Interviewer: What is the target?

Designer: A PBS lyase HEAT domain repeat-containing protein from Methanococcales, possibly just one domain of it. The binder is an antibody Fv.

Interviewer: The target sequence is: MNYKKMFRLGNRSKLKALKEIYNKDVDEILELEILEDVFTLVRETKEKDLEDIIYEFQTFDPKNREIIALGIKIIGKVGEKYVEEVYNYIPFLIKSLDSEFEVIRYASAEALAKIPSKLTIYAYPKLIKNMDNKVYADALVSLIFKAENKEAILLELYKNFDSFYSLYVLKKIAEIDKNLVYDFIPLVLKHINKEEAKEFLRYLKGYDDKV

The starting antibody is: VH: DVQLQESGPSLVKPSQTLSLTCSVTGDSRSSYRVSWIRKFPGNRLEYMGYVRYRGSTYYNPSLKSRISITRDTSKNQYYLDLNSVTTEDTATYYCANGGLDYWGQGTLVTVSA VL: DIVLTQSPATLSVTPGNSVSLSCRASQSVGYGLHWYQQKSHESPRLLIKFAFESLSGIPSRFSGSGSGTDFTLSINSVETEDFGMYFCQQSKSKVYTFGGGTKLEIK

Predicted starting complex, target first:
Amino acid sequence: MNYKKMFRLGNRSKLKALKEIYNKDVDEILELEILEDVFTLVRETKEKDLEDIIYEFQTFDPKNREIIALGIKIIGKVGEKYVEEVYNYIPFLIKSLDSEFEVIRYASAEALAKIPSKLTIYAYPKLIKNMDNKVYADALVSLIFKAENKEAILLELYKNFDSFYSLYVLKKIAEIDKNLVYDFIPLVLKHINKEEAKEFLRYLKGYDDKV
Amino acid sequence: DVQLQESGPSLVKPSQTLSLTCSVTGDSRSSYRVSWIRKFPGNRLEYMGYVRYRGSTYYNPSLKSRISITRDTSKNQYYLDLNSVTTEDTATYYCANGGLDYWGQGTLVTVSA
Amino acid sequence: DIVLTQSPATLSVTPGNSVSLSCRASQSVGYGLHWYQQKSHESPRLLIKFAFESLSGIPSRFSGSGSGTDFTLSINSVETEDFGMYFCQQSKSKVYTFGGGTKLEIK
């Protein structure tokens, strides 16, 4: 299959190519020497085009966003195993968390979570501001795991401890190291009417270790 | 934990082909891509190219007409051939993994009449 | 090719003092700049990858900073085992290139 040729055709061909590439093993993807072409496609595809601007006329297929998201997923899949092959794309992934389109933001958060680079940690402020989304919460946990100095991230989480997944994230951090979360106990007590808060406190005291 | 080791002749005559072997042991993830780098007298380093596990290659354009990098995955060995050498190809030759975080010990190759 | 210019070419320092080594790229390499140490008769040793990411086992006195075209390797409180050559290398382009090196020597 000549994927570089397919990238020069219409959106249906681009998506077909990206789906086939995504389903390959990482080593096969790298042997195709296609990753720069995938990134170029992602970067050059507009999230909105002229049709989105006049979109009240209800005619069109949002394949552009799917192309971008799937290209980002390919980058994340390769980067999980071979960070050196994708590290130049990491700043673009962090910027893509600002997309107004959910499918692009979630693909970027998942990719950043998978890539074992400390550069990905700089995404944490953008992830924290909207932890009503489990994808962002899981990505934030992954970034905290990667960080050597977790203090800045934990402080930002403390300041923004009113999101839907705040207790979930805190529990995941405690599973890494209980010592990281003791300063949160006053905040958790403010939510003591929630079962998740009670479970968290029991976990810290060791009452739930075996449940 | 990967270990790489270069082997081959230390002296090659001008116009001949320089042929080196890189033997790789340890973590198989390190054999994904093997690079060749050389260091000239005077501390100048030059990236020569790589071969991936499945055989795709990249060569520095400055060497493209003279270089070949191949592998034998059954032996976990990677080979450098540099054709038509001159005294300017005298250097210490290294193999390294794709991330360049594991290097062989290097082998000095002198090109002399 | 992306040219990497290291300065100074030689840096003389008394152990215990701190130093900064410079690497400047002819065009932006983003964060794709890496630092190596090479002592006499040894292979290059990767210290810092992606401008600031220290490898496991590298002493904390080594740190990297910068992005784009201007990069710095800092060594706080130089120790006698730190003397040798230091190279930067970029990986923004497939044609990886190295700087000319900085020799760190005892004053």

Where is the site?

Designer: Mostly on helices. It includes acidic target residues such as E31, E33, E84 and E85, along with Y87, N88, K118 and L119. Numbering runs sequentially along each chain, not by an antibody scheme. All structures and binding outcomes here are computer predictions, not measurements. Each step is compared with the template, the best design so far.

Interviewer: The first step is heavy-chain Y32->D/R52->A/S56->N, in CDR-H1 and CDR-H2. What happens?

Designer: It ranks lower, so the starting antibody stays as the template. Neither has a reliable pose, which leaves no contacts to explain the difference.

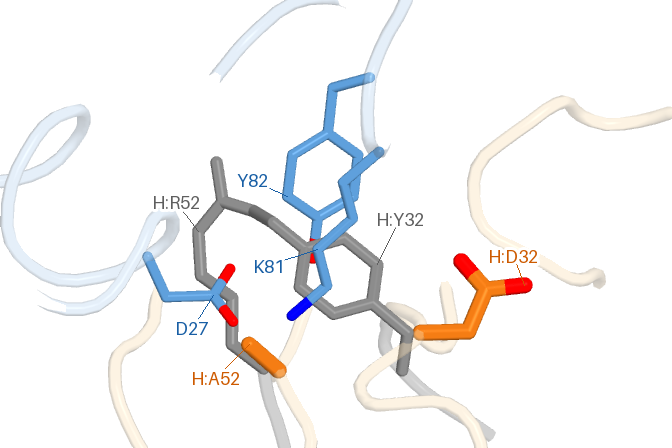
Heavy-chain Y32->D/R52->A with target D27, K81 and Y82, the old binder laid onto the new pose; old side chains are gray, new ones orange and target residues blue. Throughout, dashed lines are the polar contacts of just the one model drawn; the discussion ignores those that don't recur across predictions.

Interviewer: What about light-chain K92->Y, in CDR-L3?

Designer: Predicted binding is far stronger, and this becomes the template. A defined pose emerges, with a backbone hydrogen bond between light-chain Y92 and target N88. Such a bond needs no tyrosine hydroxyl, so the ring may help by settling the loop against the target.

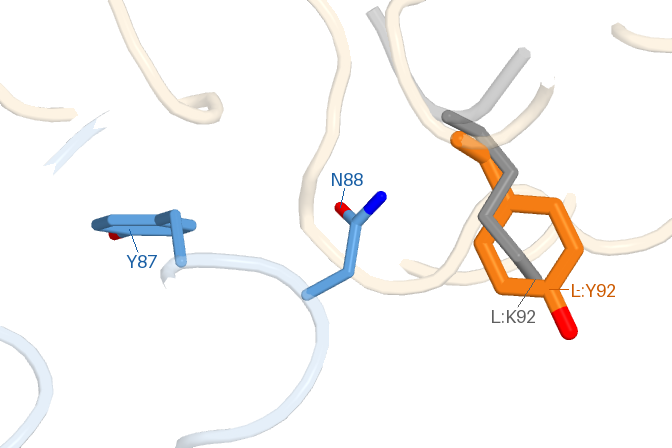
Light-chain K92->Y with target Y87 and N88.

Interviewer: And heavy-chain Y50->S/S56->P, both in CDR-H2?

Designer: That ranks much lower and is dropped. In the template, heavy-chain Y50 lies against target E33 and hydrogen bonds to it, while heavy-chain S56 bonds to target E31. The mutant has no dependable pose. Serine may be too short to replace tyrosine, and proline lacks a backbone NH to donate, but either could be responsible.

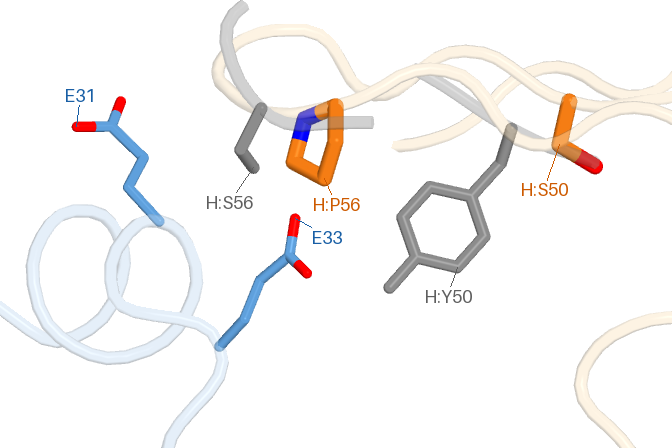
Heavy-chain Y50->S/S56->P with target E31 and E33.

Interviewer: How does heavy-chain R33->K, in CDR-H1, fare?

Designer: It ranks higher and is kept. Arginine and lysine both form a salt bridge with target E85, and light-chain E53 actually loses its packing against target Y87. The charge pairing survives, but the contacts don't explain the gain.

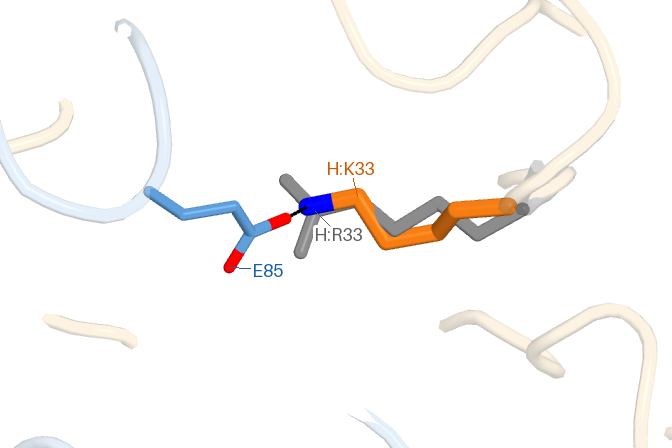
Heavy-chain R33->K with target E85.

Interviewer: Next comes heavy-chain Y32->E/light-chain F50->L.

Designer: Predicted binding is much weaker, so the template stands. Heavy-chain Y32 nestles among target L30, Y82, E84 and E85, hydrogen bonding to the glutamates. Its replacement keeps only Y82 and puts a negative charge near E85, which probably repels it. In CDR-L2, light-chain F50 covers target E84 and Y87, whereas leucine reaches only Y87. A new contact from light-chain H34 to Y87 doesn't compensate.

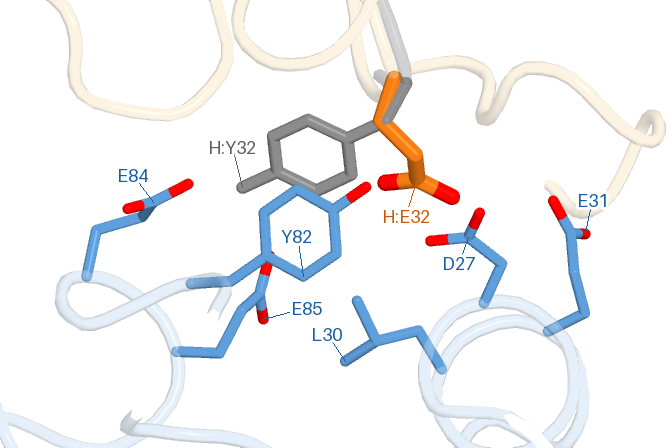
Heavy-chain Y32->E with target L30, Y82, E84 and E85.

Interviewer: What follows from heavy-chain Y53->N/G55->Y/light-chain Y31->L?

Designer: A far lower rank, and the mutations are discarded. In the template's CDR-H2, heavy-chain Y53 has a backbone hydrogen bond with target E31, which heavy-chain G55 just grazes. Light-chain Y31, in CDR-L1, rests on target Y87 and L119. The mutant's pose is too uncertain to show which change matters.

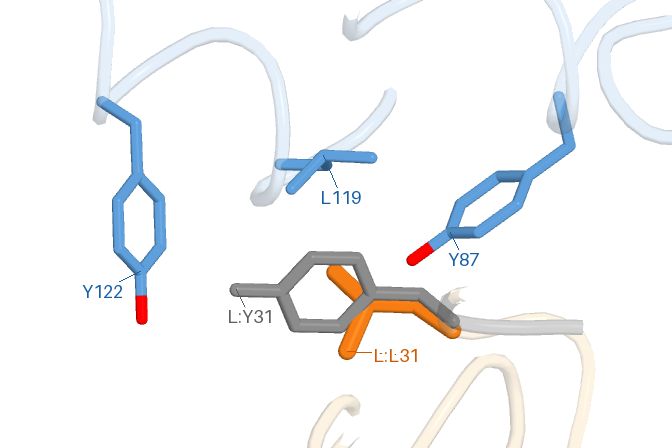
Light-chain Y31->L with target Y87, L119 and Y122.

Interviewer: Suppose the mutations are light-chain Y31->I/F52->V.

Designer: This ranks far below the template and isn't kept. Isoleucine still meets target Y87 and L119, and adds P91. But where light-chain F52 in CDR-L2 leans on target K118 and L119, valine makes no lasting contact. The bond between light-chain Y92 and target N88 also goes. Lost reach at position 52 is a plausible cause, though it isn't isolated.

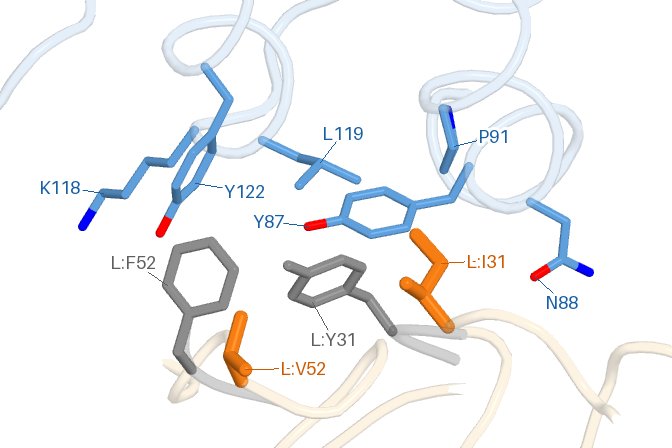
Light-chain Y31->I/F52->V with target Y87, P91, K118 and L119.

Interviewer: And heavy-chain Y32->R/light-chain Y31->H/F50->N?

Designer: Predicted binding is weaker, leaving the template unchanged. Arginine might seem suited to target E84 and E85, yet it only brushes Y82 and loses the tyrosine's hydrogen bonds. Neighbouring heavy-chain S31 picks up contacts with those target residues instead. On the light chain, H31 trades target Y87 for Y122 while keeping L119, and N50 keeps Y87 but loses E84. A complementary charge apparently doesn't guarantee a fit.

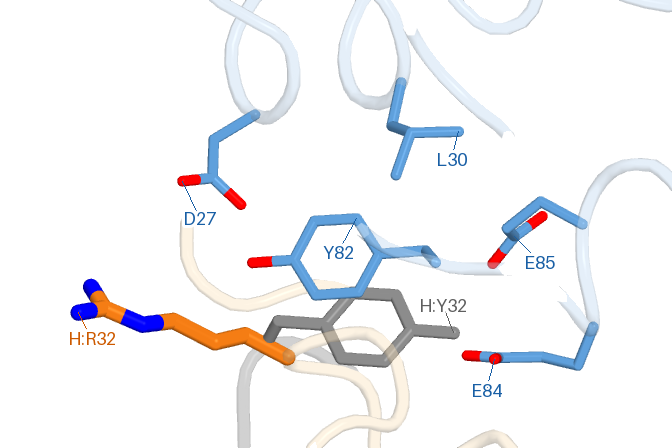
Heavy-chain Y32->R with target L30, Y82, E84 and E85.

Interviewer: Now take heavy-chain Y53->R/light-chain G30->Q.

Designer: The pair ranks higher and gives us a new template. Heavy-chain R53 retains the backbone bond with target E31 and adds a salt bridge to D27. In CDR-L1, glutamine lightly touches target N88 and P91, where glycine had no stable contact. Light-chain Y92 also now packs against N88. The added charge suits this acidic patch, but either mutation could supply the gain.

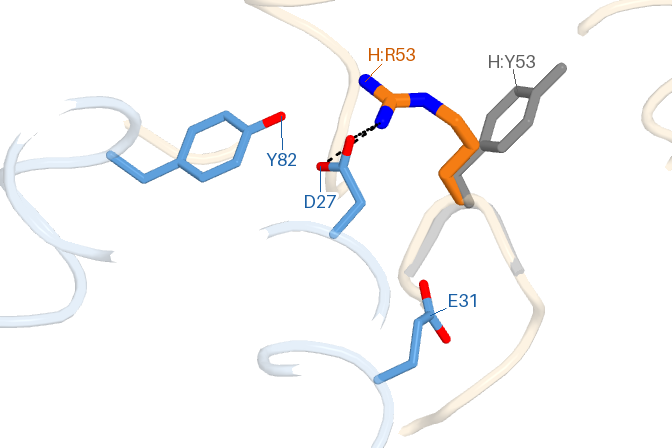
Heavy-chain Y53->R with target D27, E31 and Y82.

Interviewer: What does heavy-chain R52->T/light-chain F52->S/S91->A do?

Designer: It makes predicted binding far weaker, with no trustworthy pose, and is rejected. Heavy-chain R52 forms salt bridges with target E33 and E85, bonds to the backbone of L30, and lies along E31. Threonine has neither that charge nor that length. Light-chain F52 covers target K118, L119 and Y122, which serine is probably too small to do. Light-chain S91 has a backbone bond with target N88. The blame can't be apportioned.

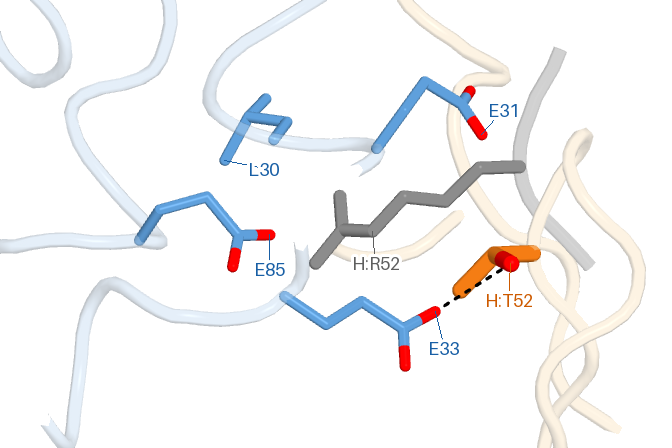
Heavy-chain R52->T with target L30, E31, E33 and E85.

Interviewer: How about heavy-chain G55->Y on its own?

Designer: The rank is about the same, and the template keeps glycine. Either residue makes a backbone hydrogen bond with target E31, so the ring seems to add little. That suggests the other mutations caused the earlier loss involving this tyrosine, although the template has changed since.

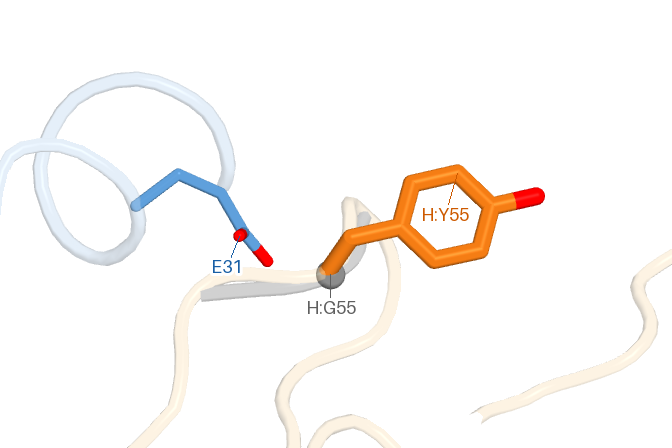
Heavy-chain G55->Y with target E31.

Interviewer: And light-chain G32->R, in CDR-L1?

Designer: It ranks much lower, so glycine stays. Locally it looks attractive: glycine only skims target N88, while arginine presses against it and hydrogen bonds to both N88 and the backbone of E84. But heavy-chain Y32 loses its packing with target E85, and heavy-chain Y50 loses its hold on target E33. The bulky side chain may shift the whole antibody, costing more than it gains.

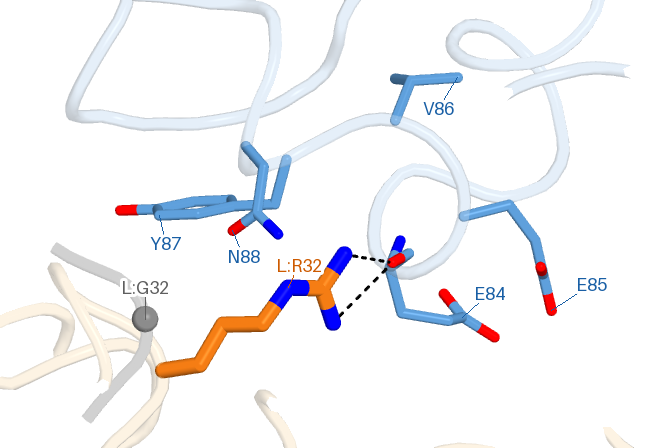
Light-chain G32->R with target E84, E85, Y87 and N88.

Interviewer: What happens with heavy-chain Y32->F/S56->K/light-chain Y92->I?

Designer: Predicted binding weakens sharply, the pose becomes uncertain, and none is kept. Phenylalanine lacks the hydroxyl that heavy-chain Y32 offers target E84 and E85. Lysine may crowd the spot where heavy-chain S56 bonds to target E31 and E33. Isoleucine removes the light-chain ring beside target N88. Any of these could contribute.

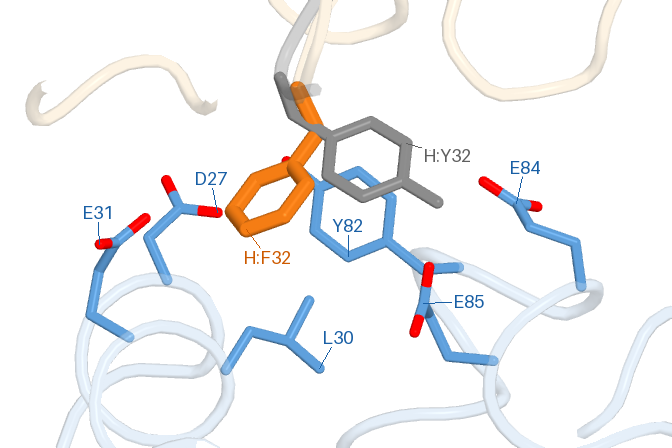
Heavy-chain Y32->F with target L30, Y82, E84 and E85.

Interviewer: And heavy-chain R29->E/S56->A/L100->M?

Designer: This ranks higher and becomes the template. In CDR-H1, position 29 touches target K81 before and after, so glutamate may relieve repulsion, though no salt bridge appears. Alanine gives up the serine's side-chain hydrogen bonds but stays against target E31 and E33, keeping the backbone bond with E31. Position 100, in CDR-H3, has no persistent target contact either way, and light-chain Y31 loses a contact with target Y122. No single mutation can be credited.

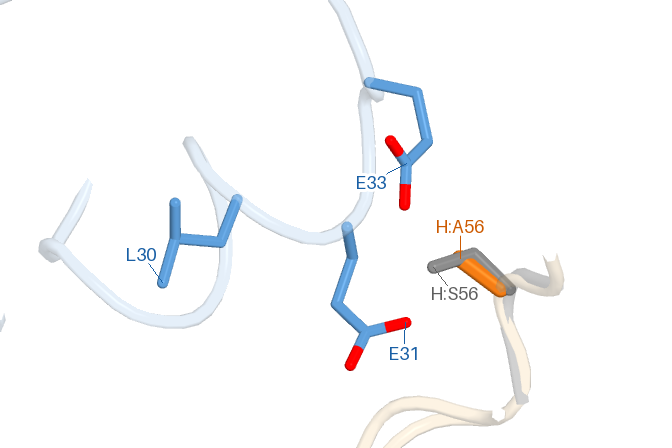
Heavy-chain S56->A with target L30, E31 and E33.

Interviewer: Which design is best overall?

Designer: That one, which ranks far above the start and has a confidently predicted interface. It carries heavy-chain R29->E/R33->K/Y53->R/S56->A/L100->M and light-chain G30->Q/K92->Y.

Its sequence is: VH: DVQLQESGPSLVKPSQTLSLTCSVTGDSESSYKVSWIRKFPGNRLEYMGYVRRRGATYYNPSLKSRISITRDTSKNQYYLDLNSVTTEDTATYYCANGGMDYWGQGTLVTVSA VL: DIVLTQSPATLSVTPGNSVSLSCRASQSVQYGLHWYQQKSHESPRLLIKFAFESLSGIPSRFSGSGSGTDFTLSINSVETEDFGMYFCQQSYSKVYTFGGGTKLEIK

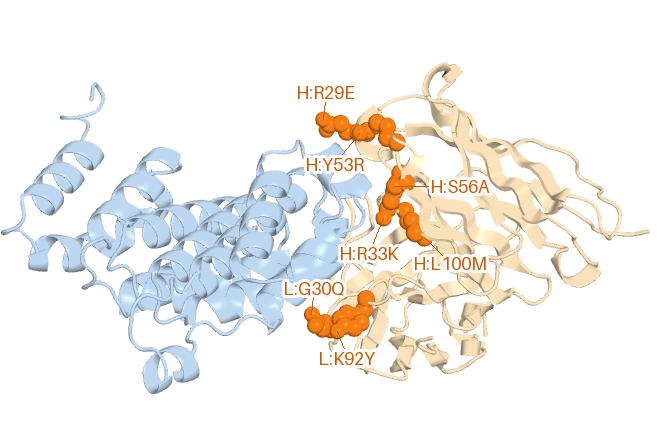
The final complex, with the target pale blue, the binder pale orange and side chains that differ from the start as orange spheres.

Interviewer: So what does this target want from a binder?

Designer: The predictions favor positive and hydrogen-bonding side chains over its acidic patch. On the heavy chain, K33 pairs with target E85, R52 with E33 and E85, and R54 with D25, while tyrosines at 32 and 50 bond to target glutamates. Heavy-chain positions 53 to 56 hold target E31 through backbone bonds, with a small residue favored at 56. Heavy-chain R53 is retained, though its bridge to target D27 is absent from the final model.

On the light chain, they favor aromatics at 31, 50 and 52 over the target surface around Y87 and L119, and tyrosine at 92 beside target N88. Light-chain E53 adds hydrogen bonds around target Y87 and S117, and light-chain K94 pairs with target E33.

They disfavor bulky arginine at light-chain 32. Less certainly, because those mutations come in groups, they argue against replacing heavy-chain Y32 or R52, shrinking the contacting aromatics, or gaining a local contact at the expense of the rest of the interface.